The target was the uncharacterized protein AF_1993 from Archaeoglobus fulgidus.

Target sequence: NYYYEANYDKELVAYDEGVFNDRVHFTSELLGPGTYRIIAGGTGIVEDIEIIDRSGNVVAKHEDTTNLLYGSSNSFVVRVNYAPPNPGEEYEATIEIYRYVEK

Starting minibinder: SKVRITIKIEADSPEEASRLLEEILRFALELARKLGISISSSIKIEDGTFEIEIFVEAEDPEVAREFAKKIEQLAREIADQMGVKVEITIEVE

Predicted starting complex, target first:
Amino acid sequence: NYYYEANYDKELVAYDEGVFNDRVHFTSELLGPGTYRIIAGGTGIVEDIEIIDRSGNVVAKHEDTTNLLYGSSNSFVVRVNYAPPNPGEEYEATIEIYRYVEK
Amino acid sequence: SKVRITIKIEADSPEEASRLLEEILRFALELARKLGISISSSIKIEDGTFEIEIFVEAEDPEVAREFAKKIEQLAREIADQMGVKVEITIEVE
Repeated sequence: NYYYEANYDKELVAYDEGVFNDRVHFTSELLGPGTYRIIAGGTGIVEDIEIIDRSGNVVAKHEDTTNLLYGSSNSFVVRVNYAPPNPGEEYEATIEIYRYVEK
Repeated sequence: SKVRITIKIEADSPEEASRLLEEILRFALELARKLGISISSSIKIEDGTFEIEIFVEAEDPEVAREFAKKIEQLAREIADQMGVKVEITIEVE
């Protein structure tokens, strides 16, 4: 958080939230090369954060991860998978994605 | 050629860990651009885990190896300057 927070501005590039009672996912638009902060939250379970390449292949999977600093030379898509804390239980799910940009 | 570099650190605080690992990320992206290779990288600072993973994809395995060596050199230099311990793993696929 510290190097990028101190030296770069953050640009919010994706945000969503909702209330659910089943497994759901959030899928971003195609994001360009850069350094990003991906924050998944809410009252449910964040099962994983997946990185998907331009061809639709999952190229990275981060289980049990809610705050990820990710940098890439290539374009990619972020997919976050959520689950209820107990079967059928209502829960909140949130996603924020920031891109670090030079000041 | 595909290479995975994993750098784990023992740091006294998430602040200290973030500074080291984020510097490595910035350097890695710059070096990859200079060498014309593709990388992606993620930093985890959760649950007592302080690590960065860097995935390298290059047509020339020698270029991928030189990239990994330079990243390792940087990580050890910063760790020495900060007085922290690092564990570095380089896996060729």

All structures and binding outcomes here were predicted by computation, and none was measured.

The first variant made two changes in the binder's second strand, S38->F/S41->Y. S38 had grazed target S73 and N74, while S41 paired its backbone with target G71. Against the starting design, the variant likely tied on binding. F38 rested on target N74, and Y41 kept the backbone pairing and hydrogen-bonded to target T35. But the pose shifted, and binder E22 lost its hydrogen bonds to the backbone of target Y3 and Y4, so gains and losses may have cancelled. The start remained the incumbent, the best design so far.

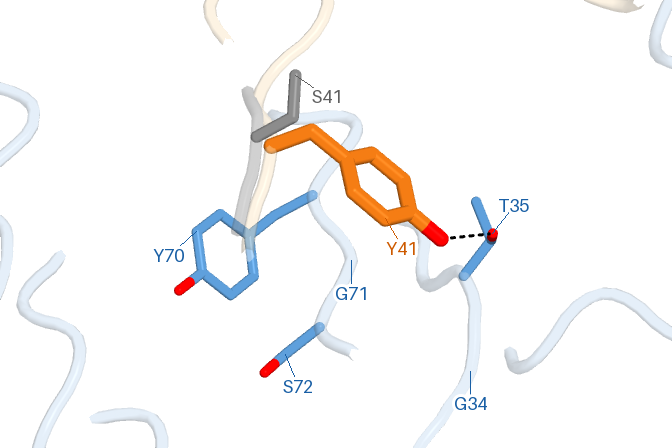
S41->Y near target T35 and G71, with the old side chain gray, the new one orange and target residues blue. In every panel, a dashed line is a polar contact in that particular model; a bond that most other predictions lack is treated as absent in the text.

Next came S42->R, on the same strand, where the serine had only brushed target H62, L68, L69 and Y70. On this prediction, the change would make binding far weaker. No reliable pose emerged, so contacts could not explain the loss.

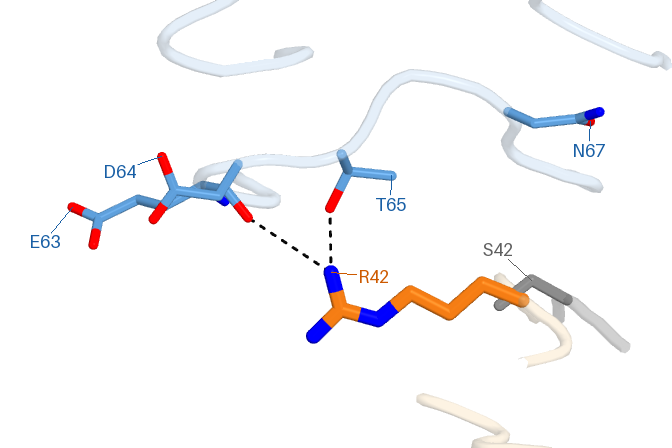
S42->R near target E63, D64 and T65, with the old binder overlaid on the new pose.

S42->R/R65->E/K70->R replaced that lightly engaged serine along with two residues of the binder's second helix that had no steady target contact. Engineered into the incumbent, the set greatly loosened predicted binding. The pose was again uncertain, and the helix changes apparently offered no rescue.

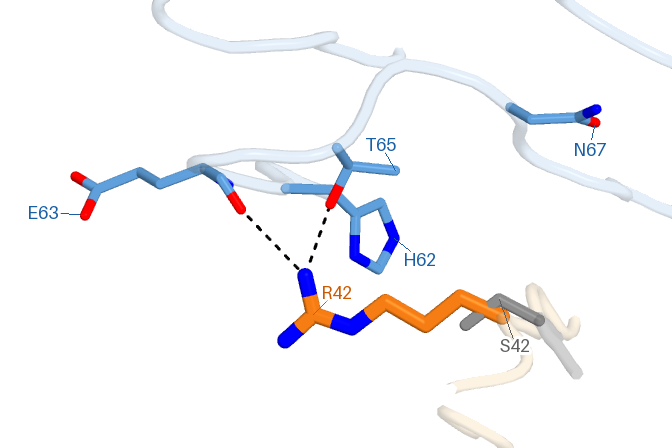
S42->R near target H62, E63 and T65, with the old binder overlaid on the new pose.

S18->F/S42->R combined the same strand change with one in the binder's first helix, where S18 had leaned on target Y2. With these changes, the complex was expected to form far less readily. Once more the binder could not be placed with confidence, and suspicion fell on the shared arginine.

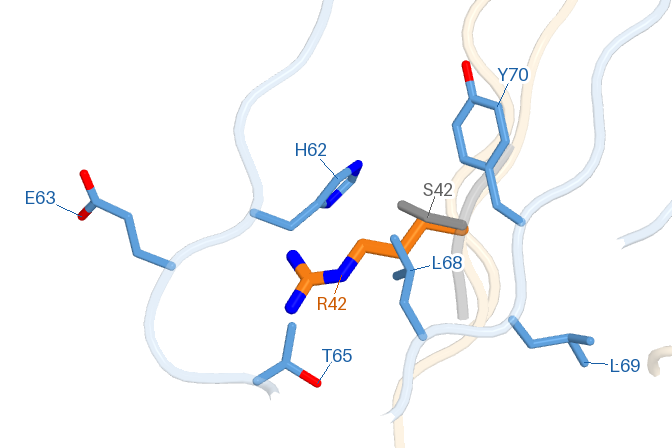
S42->R near target H62, L68, L69 and Y70.

S38->F/S41->Y/S42->R replaced three strand serines together, those lying by target S73 and N74, by G71, and by H62 and L68. Benchmarked against the incumbent, this variant ranked far higher for predicted binding and took its place. In a shifted pose, F38 lay against target S73 and N74, and Y41 covered target T35, G71 and S72, hydrogen-bonding to T35. R42 made a salt bridge with target D64, hydrogen-bonded to H62 and rested on L68.

Neither the aromatic pair nor the arginine had helped separately. Perhaps the rings settled the strand where the long, flexible arginine could reach its partners.

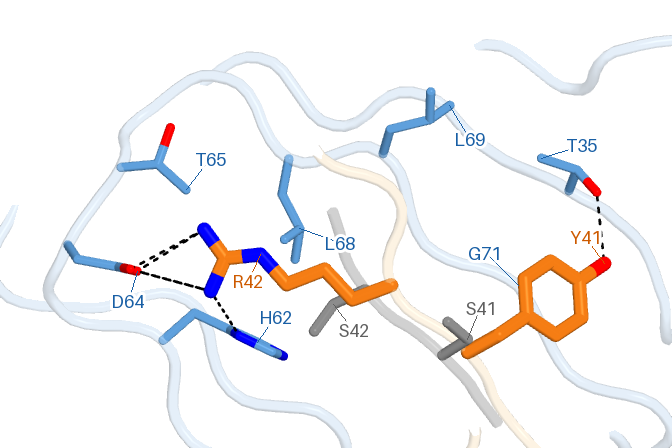
S41->Y/S42->R with target T35, H62, D64, L68 and G71.

On this new background came S18->F alone, at a helix serine that now only skimmed target Y3. Against the incumbent, it likely won on binding, and it was carried forward. F18 nestled against target Y3, Y4 and N7, plausibly burying aromatic surface that serine was too small to cover. Its earlier poor showing probably reflected the accompanying R42 without the aromatic pair.

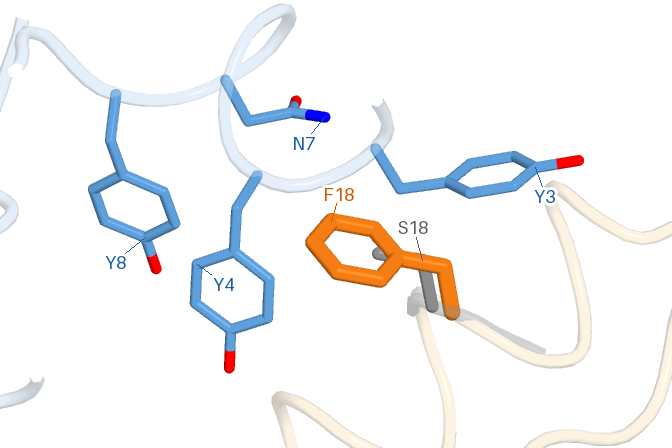
S18->F with target Y3, Y4, N7 and Y8.

I39->T/K44->Y returned to the second strand, where I39 held target S72 and S73 through its backbone and K44 grazed target D64. The prediction was for slightly weaker binding, so the incumbent stayed. T39 kept the backbone bonds, and Y44 scarcely reached D64. Binder F38 lost contact with target S73, while binder I45 gained a backbone hydrogen bond to target N1. These small shifts did not single out either change.

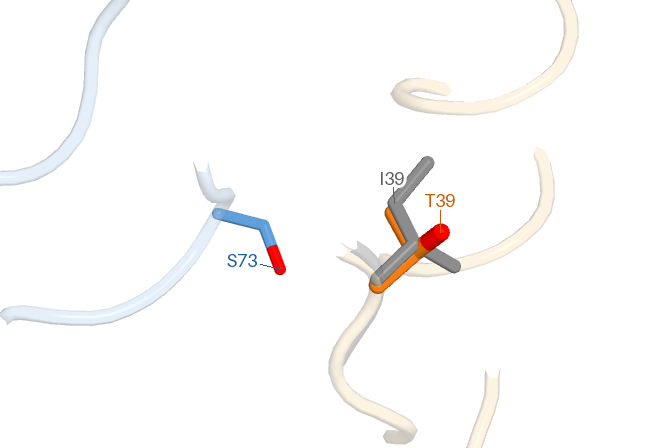
I39->T beside target S73.

In K2->R/T6->V/S40->R, the first two positions lay on the binder's first strand without steady target contact, while S40 touched target Y70 and S72 and hydrogen-bonded to Y70. Built into the incumbent, the set roughly preserved modelled binding and was not kept. R40 retained the bond to Y70 and reached target V59 in place of S72. Contacts lost by binder E22 and F38 may have offset any gain.

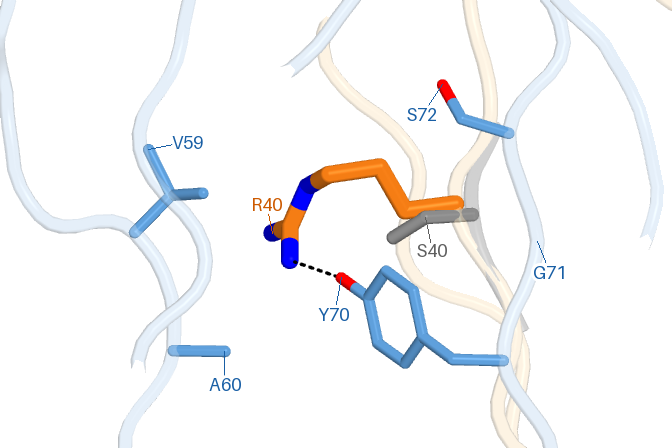
S40->R with target V59, Y70 and S72.

S40->R/F55->W/K70->R again replaced the serine at target Y70, now with third-strand and second-helix residues that lacked steady target contact. The complex was expected to form about as readily, leaving the incumbent in place. R40 met target V59 and Y70 as before, and W55 only brushed target H62 and Y70, probably too lightly to matter.

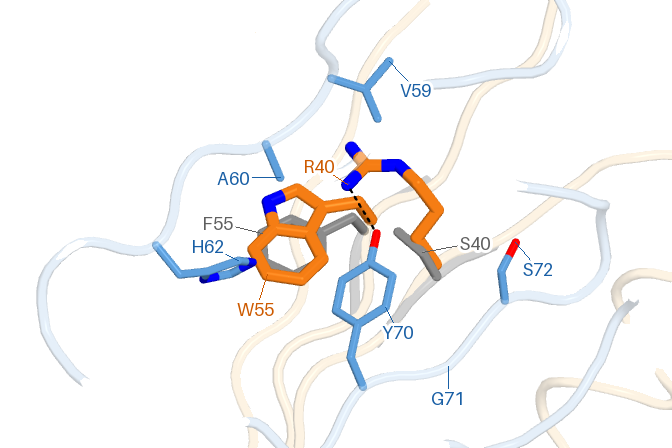
S40->R/F55->W with target V59, H62 and Y70.

I71->L altered a residue of the binder's second helix with no lasting target contact. Compared with the incumbent, it ranked about equally for predicted binding and was set aside. The leucine also stayed off the target, and a new backbone hydrogen bond from binder I45 to target N1 brought no evident benefit.

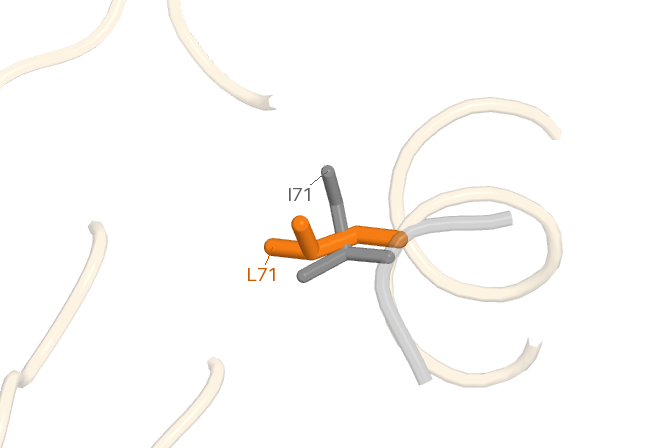
I71->L, with no target residue close enough to draw.

Next door, K70->R swapped one positive side chain for another at a position also free of steady target contact. Against the incumbent, it likely tied on binding and was not adopted. The arginine found no target partner either, which presumably explained the indifference.

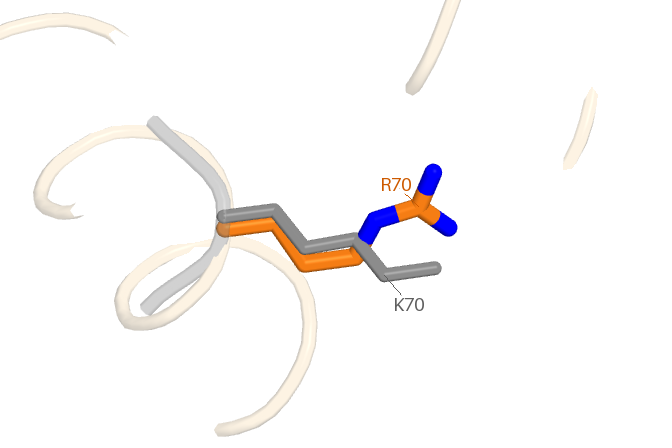
K70->R, with no target residue within drawing range.

T6->V/S40->R/I71->L combined two positions outside the interface with the serine that touched target Y70 and S72. On this prediction, the set would make binding slightly stronger, and it became the incumbent. R40 lay along target V59 and Y70 and hydrogen-bonded to Y70, which binder R42 now touched too. Each change had already appeared in a tied variant, so none could claim the credit, and the contacts did not clearly explain the small gain.

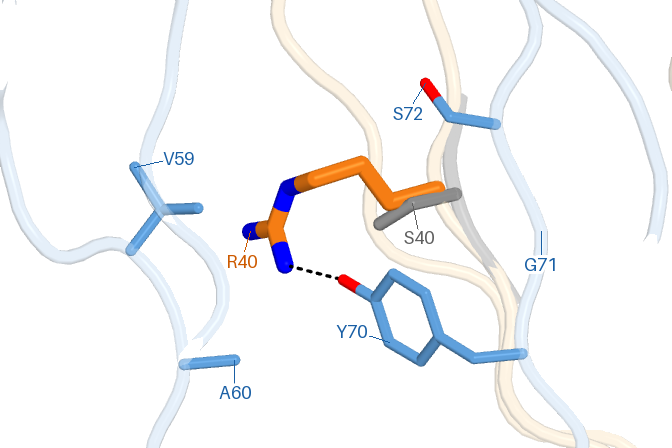
S40->R with target V59, A60 and Y70.

R42->F replaced the arginine that bridged to target D64 and rested on H62, L68 and Y70. Introduced into the incumbent, it loosened predicted binding and was dropped. The ring kept those last three neighbours and added target I51 and A60, but the salt bridge vanished, as did hydrogen bonds from binder R40 to target Y70 and binder I39 to target S72. Broader packing apparently could not repay the lost polar interactions.

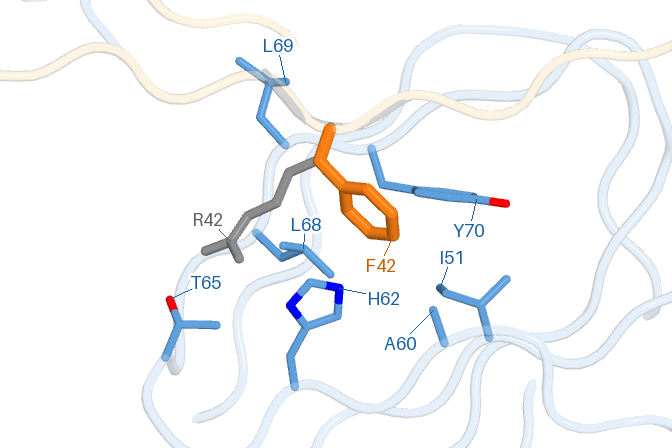
R42->F with target I51, A60, H62, L68 and Y70.

I39->L changed the strand residue whose backbone bonded to target S72 and S73. With leucine there, the complex was expected to form about as readily, and the incumbent stood. The backbone bonds survived, though some packing elsewhere slipped, suggesting that this position worked mainly through its main chain.

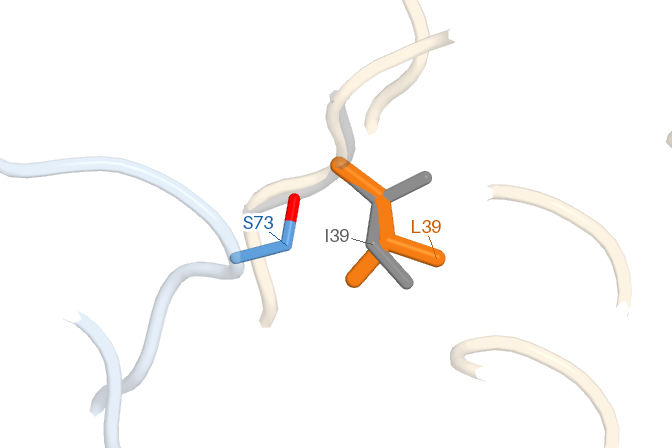
I39->L beside target S73.

The best design overall thus carried T6->V/S18->F/S38->F/S40->R/S41->Y/S42->R/I71->L. It ranked far above the start for predicted binding, with a confidently modelled interface.

Final sequence: SKVRIVIKIEADSPEEAFRLLEEILRFALELARKLGIFIRYRIKIEDGTFEIEIFVEAEDPEVAREFAKKLEQLAREIADQMGVKVEITIEVE

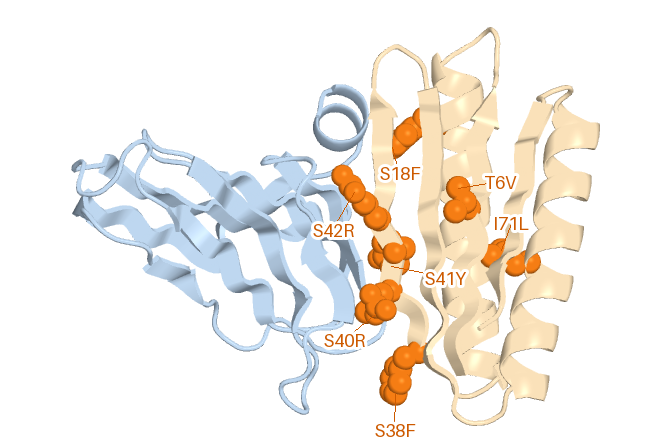
The whole final complex, with the target pale blue, the binder pale orange and side chains that differ from the start as orange spheres.

What the predictions favored for this target was a binder strand paired with it backbone to backbone, joining binder positions 39, 41 and 43 to target S73, G71 and L69. Along that strand they favored three side chains as a set: an aromatic at 38 against target S73 and N74, a tyrosine at 41 bonding to target T35, and an arginine at 42 reaching target D64. On the binder's first helix, they favored an aromatic at 18 against target Y3, Y4 and N7.

Binder position 40 accepted serine or arginine, both hydrogen-bonding to target Y70, and conservative changes away from the interface did little alone. The things to avoid were installing R42 without the accompanying aromatic pair and, once its salt bridge had formed, trading it for hydrophobic bulk.